# Substitutions in a minibinder against an SGNH hydrolase-type esterase

The target is an SGNH hydrolase-type esterase domain-containing protein from Bacillaceae.

Target sequence: MRYLAIGDGLCSGIGASFLSPGFIHRHARMAEEVLKERVSVTSIARSTYRSNDIYTLLEEKRVKDAMKDSGIIVLSAGHQDYIDAMNKYKENKNETEFFRSLKTCKSNIDDIVQKIKDMKSEQNDKYMLIILGLHNPYPEDENAEKWIKNFNRYMESMARKPPIYALNIHQYFKGEEEKWCTRDLLYPNNDGHRELARKMHEIGYAAIHEEVPVNK

Starting binder sequence: MTREEMRARVRELEEELRRLYRRIMEIKARHGGKPGPYQSNKELFDKYQELKDEYMNILRRLR

Folding the sequences together gives this model.
């Protein structure tokens, strides 16, 4: 089974300690146990990637090939978009511009998801796509909270039925940021990565695993 | 790749990951333990994570 992680520094494993697996590799291990086969992770992720950069990646042959070959696909986008928007907002306090960045980010991710669905529909192969939401690195800012809550709800709205799923990371991390994040709150720590992997595992594998166990 | 080749590659990756991690820790020390090193040094963290991805994949294959 091939597993594609595409996106930004969240899915690349930033915030995990030395040689500790991030949530993608933790989830891949859990998937191996259920699917009874090896899961090979291809990670196309950089901490510099914004949602428009990720859309552009989908035109590259190596990314198209990885997408077509993968049964499990995880999309992480919007983290750097949000950080950029917060940095500008801290300086200029322009709420209109801040929430325009949210609209642009959501539109870019909608385009990414549609492109993935189009690529996968050409092959008739079973797949699952998990769209990751975001935790809030700025929990004390009311507008930051509104941006993040809206973002996560929008990711869920694109994932109404299999094979598309979403993980509302804000919902799970709210109130746990100091426990599950790095000191600057920008990335999950080891505990945060473990929790995210567990939540991804709870989605299950029904979209790519046709057999229904008699006792389950 | 053979199991012997995978084990050799794991040893190479552990050495390089340790070198990169020492640089990361030096940068964190210059921040005085303050938040923020991940945004200031993205290429170093991305390189570390790239090699760590390969390392984790090989370790799963060896099990």
């Amino acid at each position: 089974m091939r597993y594609l992680a595409i996106g930004d520094g969240l899915c690349s494993g930033i915030g995990a300690s030395f040689l500790s697996p991030g949530f993608i590799h933790r989830h891949a291990r859990m998937a191996e146990e259920v699917l009874k086969e090896r899961v090979s992770v291809t990670s196309i992720a950089r901490s510099t990637y914004r949602s428009n950069d990720i859309y552009t990646l989908l035109e590259e042959k190596r990314v198209k090939d990885a997408m077509k070959d993968s049964g499990i696909i995880v999309l992480s986008a919007g983290h750097q978009d949000y950080i950029d928007a917060m940095n500008k907002y801290k300086e200029n306090k322009n709420e209109t511009e801040f929430f325009r960045s949210l609209k642009t980010c959501k539109s870019n991710i909608d385009d990414i998801v549609q492109k993935i669905k189009d690529m996968k529909s050409e092959q008739n192969d079973k797949y699952m796509l998990i769209i990751l939401g975001l935790h809030n690195p700025y929990p004390e800012d009311e507008n930051a909270e509104k941006w993040i809550k809206n973002f996560n709800r929008y990711m869920e709205s694109m994932a109404r039925k299999p094979p598309i799923y979403a993980l509302n990371i804000h919902q799970y991390f709210k109130g746990e940021e100091e426990k599950w994040c790095t000191r600057d709150l920008l990335y999950p720590n080891n505990d945060g990565h473990r929790e995210l992997a567990r939540k991804m595992h709870e989605i299950g594998y029904a979209a790519i695993h046709e057999e229904v166990p008699v006792n389950k | 790749m053979t199991r012997e080749e995978m084990r050799a590659r794991v040893r190479e990756l552990e050495e390089e990951l340790r070198r990169l991690y020492r640089r990361i820790m030096e940068i964190k020390a210059r921040h005085g333990g303050k938040p923020g090193p991940y945004q200031s040094n993205k290429e170093l963290f991305d390189k570390y994570q790239e090699l760590k991805d390969e390392y984790m994949n090989i370790l799963r294959r060896l099990r």

However plausible, the structures and binding effects described here are computed predictions, not measurements.

## Trial 1: I24K

I24K, in the binder's first helix, is predicted to be beneficial. Neither side chain contacts the target steadily, so no direct interaction explains the gain. The binder repositions, bringing its E14 against target L19 and its Q49 and D53 against target S43, while its P35 and Y38 lose contacts. This variant becomes the parent, the best design so far, on which further trials build.

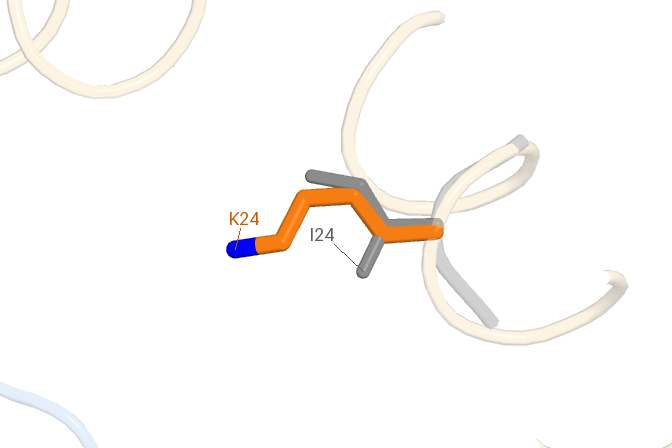
I24K, with the old binder laid onto the new pose, the old side chain gray and the new one orange; target residues, blue in close-ups, are too distant to appear. These views use one predicted model apiece and draw its polar contacts as dashes; the discussion ignores those that don't recur across predictions.

## Trial 2: L17S

With L17S, also in the first helix, the modelled interface deteriorates. Serine still touches target F18 and L19, but a small polar side chain probably covers this hydrophobic pair less well than leucine. Binder Q49 and D53 also lose contacts with target S43. L17 is retained.

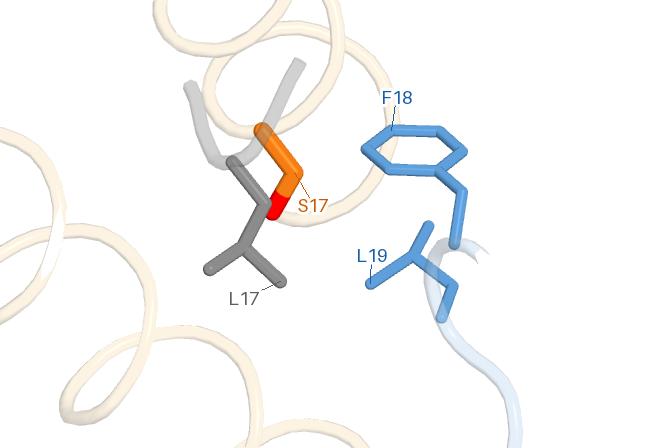
L17S beside target F18 and L19.

## Trial 3: N57F

N57F, in the second helix, is predicted to be strongly deleterious. The parent's asparagine lies against target S40 and hydrogen-bonds to the backbone of target V41, in a strand. Phenylalanine cannot form that bond and finds no stable partner as the binder shifts. The parent is unchanged.

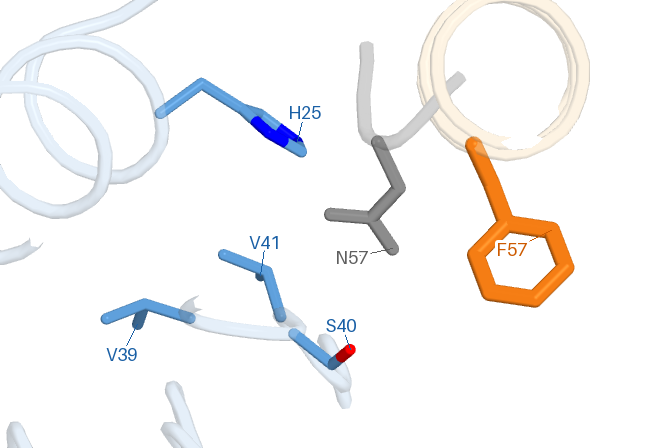
N57F with target H25, V39, S40 and V41.

## Trial 4: Y55L

The second-helix substitution Y55L worsens the modelled interface and is dropped. Tyrosine rests against target L19, whereas leucine only grazes it. Hydrophobic character alone seems insufficient without the reach of the ring.

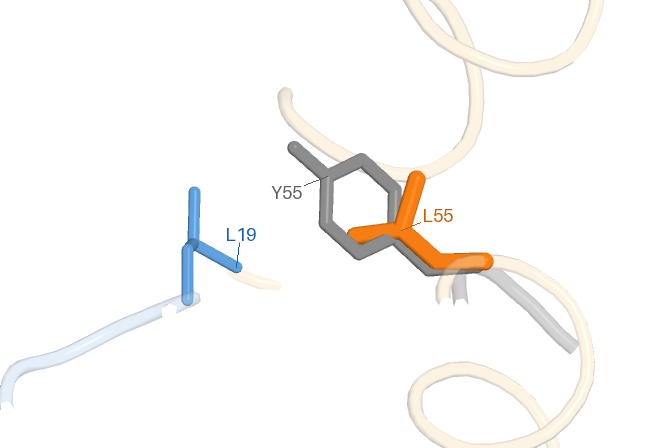
Y55L beside target L19.

## Trial 5: M56F

At the next position, M56F improves the modelled interface. Both side chains contact target L19, S20, P21 and H25, so the broad, rigid ring probably fills the same site better than flexible methionine. Binder N57 also gains packing against target V41. F56 joins K24 in the parent.

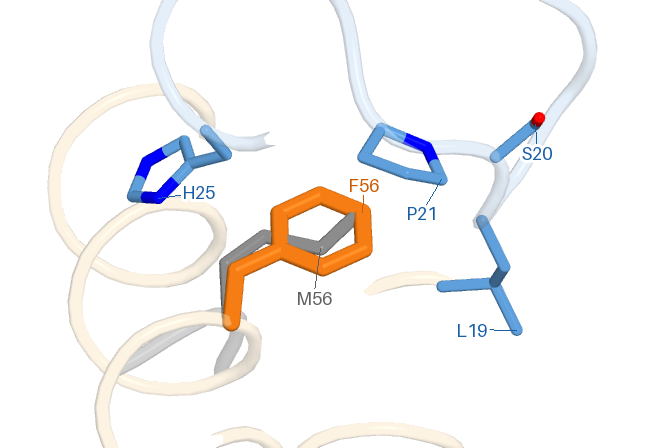
M56F among target L19, S20, P21 and H25.

## Trial 6: Y21L + K42A + Y55E

Y21L + K42A + Y55E is predicted to be highly deleterious and is discarded. Binder positions 21 and 55 lose their contacts with target F18 and L19, respectively. Binder K42 lies against target R46, whereas alanine, in a shifted pose, only brushes target S47 and T48. Removing two aromatic contacts from one hydrophobic loop is a plausible cost, but this trial cannot apportion the loss among the substitutions.

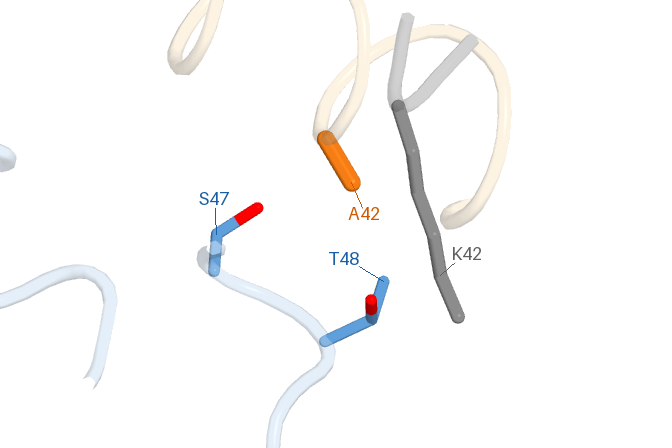
K42A with target S47 and T48, the old binder laid onto the new pose.

## Trial 7: K42A

On its own, K42A in the second helix is predicted to be deleterious. Alanine removes a positive charge close to target R46, but also gives up nearly all contact with that arginine. The packing of lysine's long side chain apparently outweighs any repulsion, and the parent keeps K42.

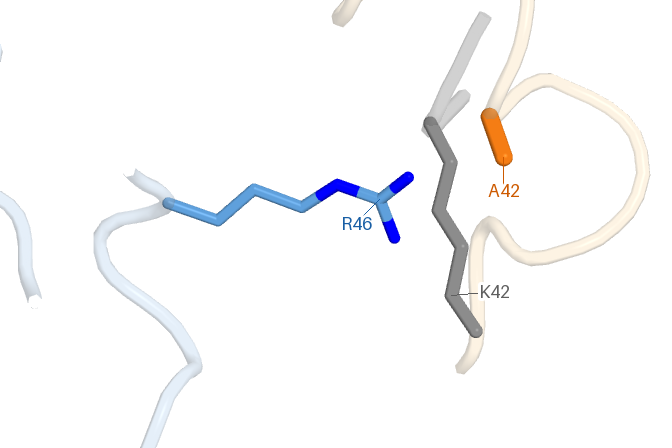
K42A beside target R46.

## Trial 8: R61A

R61A, near the binder's C-terminus, is predicted to be neutral. Alanine contacts target R38 as arginine does, suggesting that the long, charged side chain adds little here. The substitution is not carried forward.

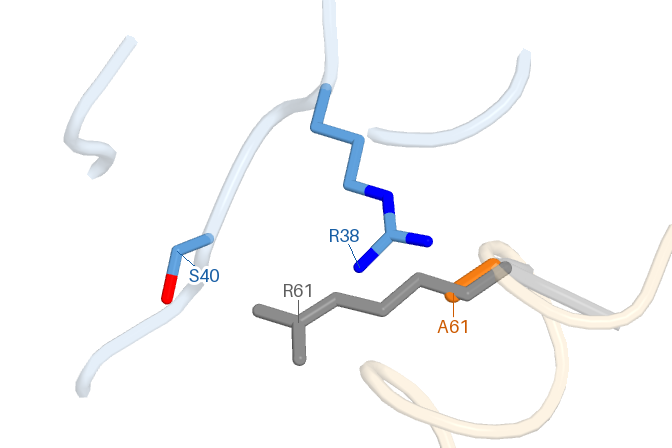
R61A with target R38 and S40.

## Trial 9: Y21V + F56V + R60H

Under Y21V + F56V + R60H, the modelled interface deteriorates sharply. Binder V21 still touches target F18, while binder V56 keeps target P21 and H25 but loses L19 and S20. The parent's R60 forms a salt bridge with target E32 and hydrogen bonds to target H25 and the V39 backbone; the shorter histidine instead hydrogen-bonds to target R29 and E32. The binder also moves. Reduced reach at positions 56 and 60 may contribute, though neither change is isolated, and the set is rejected.

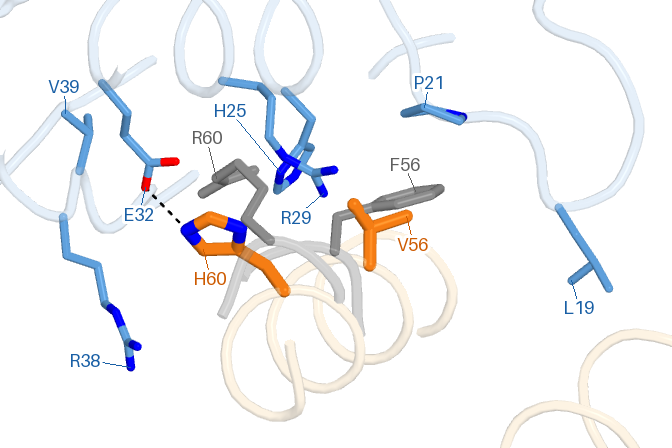
R60H and F56V with target L19, P21, H25, R29, E32, R38 and V39.

## Trial 10: Y21N

Y21N leaves the modelled interface about as favorable as the parent's. Asparagine maintains the contact with target F18, so an aromatic ring appears dispensable at this first-helix position. With no clear gain, Y21 stays.

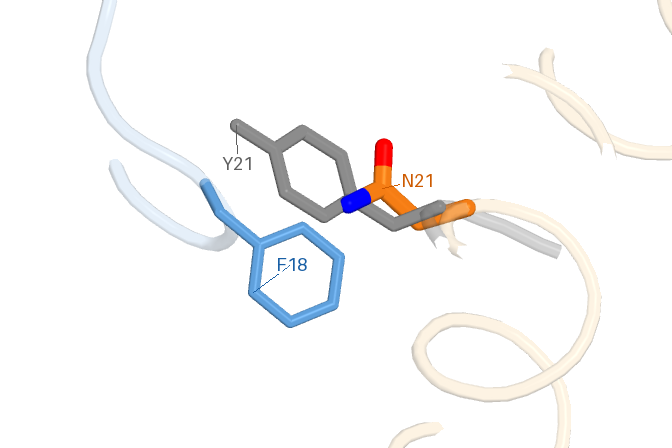
Y21N beside target F18.

## Trial 11: N57F

Repeated in the parent that carries F56, N57F is again predicted to be strongly deleterious. Asparagine's packing against target S40 and V41 and its hydrogen bond to the V41 backbone give way to a glancing contact with S40, and the binder is displaced. This strand seems to need a compact polar partner, and N57 remains.

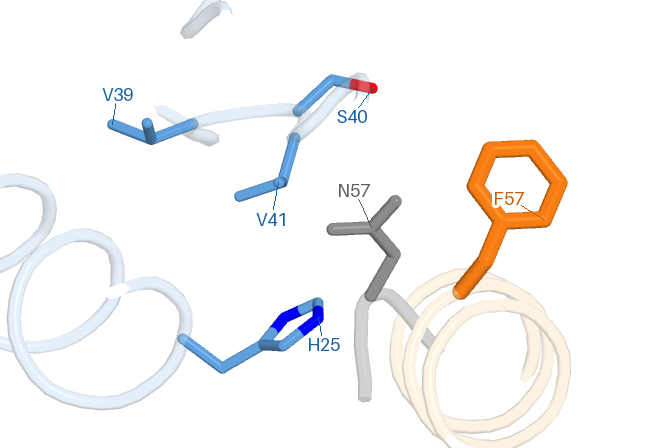
N57F near target H25, V39, S40 and V41.

## Trial 12: F56I

The modelled interface deteriorates with F56I, which is set aside. Like valine, isoleucine touches target P21 and H25 but not L19 or S20, and the pose changes. Methionine and phenylalanine both span the site, suggesting that the shorter, β-branched side chains lack the necessary reach.

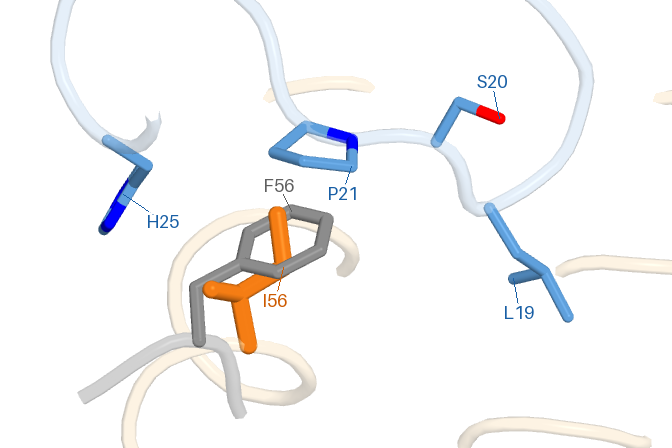
F56I among target L19, S20, P21 and H25.

## Trial 13: D53H

D53H, in the second helix, is predicted to be deleterious. Like aspartate, histidine hydrogen-bonds to target H25 and S43, but it exchanges a bond to the S43 backbone for one to the backbone of target S12. These local contacts do not clearly explain the decline. The cost may lie in the accompanying shift, which separates binder E14, L17 and K42 from target L19, F18 and R46, respectively. The parent retains D53.

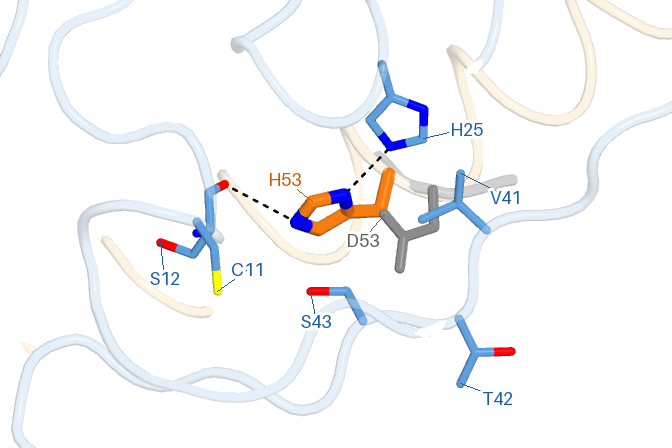
D53H with target C11, S12, H25, V41, T42 and S43.

## Trial 14: Y21D

The predicted effect of Y21D is neutral, and it is not adopted. Aspartate still contacts target F18. Together with Y21N, this suggests that the position tolerates smaller polar side chains, even a charged one.

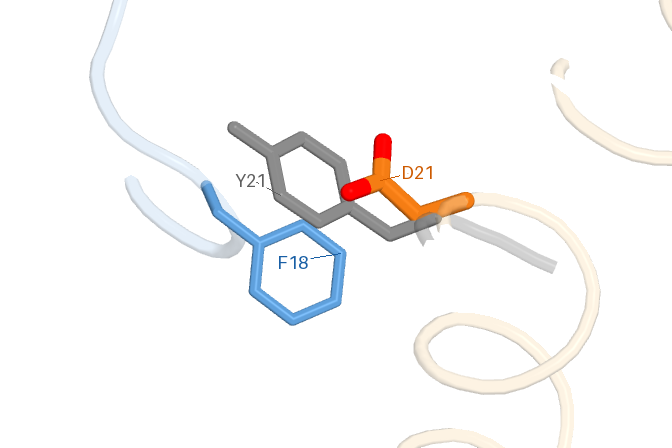
Y21D beside target F18.

## Trial 15: Y38I + Q39E + S40R

With Y38I + Q39E + S40R, early in the second helix, the modelled interface improves. Isoleucine preserves tyrosine's contact with target T48, and binder position 40 has no steady partner before or after. Where glutamine only skims target T48, glutamate packs against it, hydrogen-bonds to it and forms a salt bridge with target R46. The close approach of like charges between binder K42 and target R46 also disappears. Charge complementarity is a plausible explanation, although no substitution is tested alone. All three enter the parent.

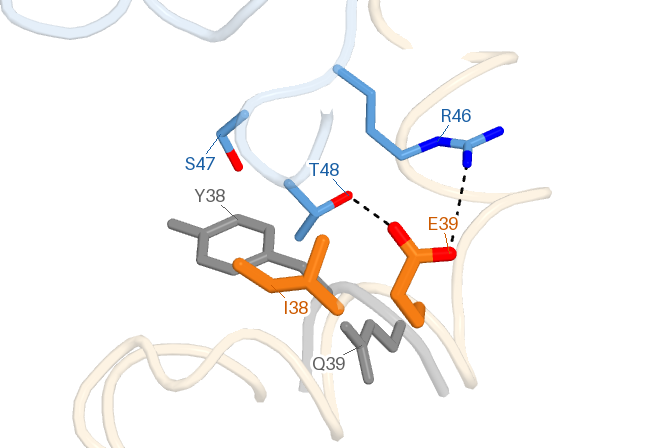
Y38I and Q39E with target R46, S47 and T48.

## Trial 16: K42A

In this new parent, K42A is once more predicted to be deleterious. Alanine scarcely reaches target R46, and binder E39 loses both its salt bridge to that residue and its hydrogen bond to target T48. Lysine may therefore help hold this loop against the neighboring glutamate, and it is kept.

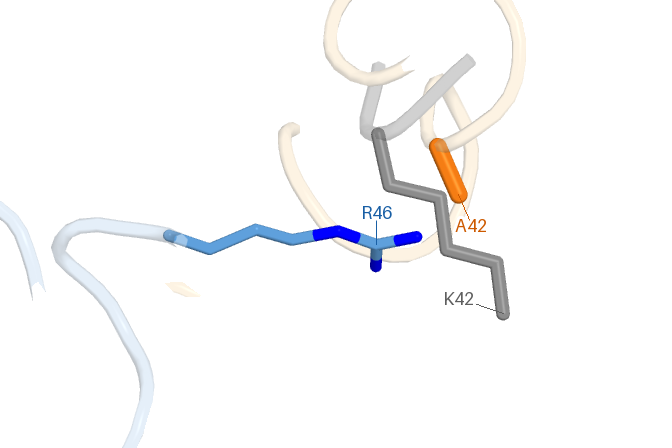
K42A next to target R46.

## The final design: I24K + Y38I + Q39E + S40R + M56F

The best design comes from trial 15. Its interface is modelled with confidence and is predicted to be far better than that of the starting binder.

Final binder sequence: MTREEMRARVRELEEELRRLYRRKMEIKARHGGKPGPIERNKELFDKYQELKDEYFNILRRLR

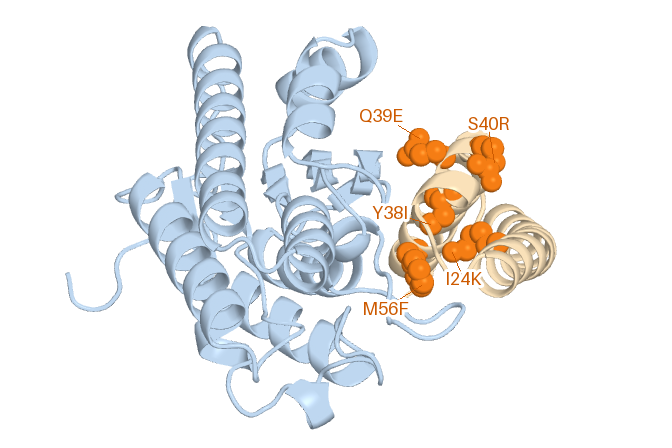
The final complex, with the target pale blue, the binder pale orange and side chains that differ from the start shown as orange spheres.

The predictions favor an interface carried mainly by the binder's second helix, with hydrophobic cover for the target loop from F18 to P21. Binder positions 55 and 56 do best with aromatic side chains, supported by leucine at position 17 in the first helix. Elsewhere the models favor polar partners: binder D53 for target H25 and S43, binder N57 for the target V41 backbone, and binder K42 alongside target R46. Binder E39 and R60 offer complementary charges to target R46 and E32, respectively, although both were varied only in combinations.

Binder positions 21 and 61 appear tolerant, and lysine is favored over isoleucine at position 24 without an evident contact. The predictions argue against shortening the side chains at binder positions 17, 42, 55 and 56, and against replacing the compact polar residues at 53 and 57 with bulkier rings.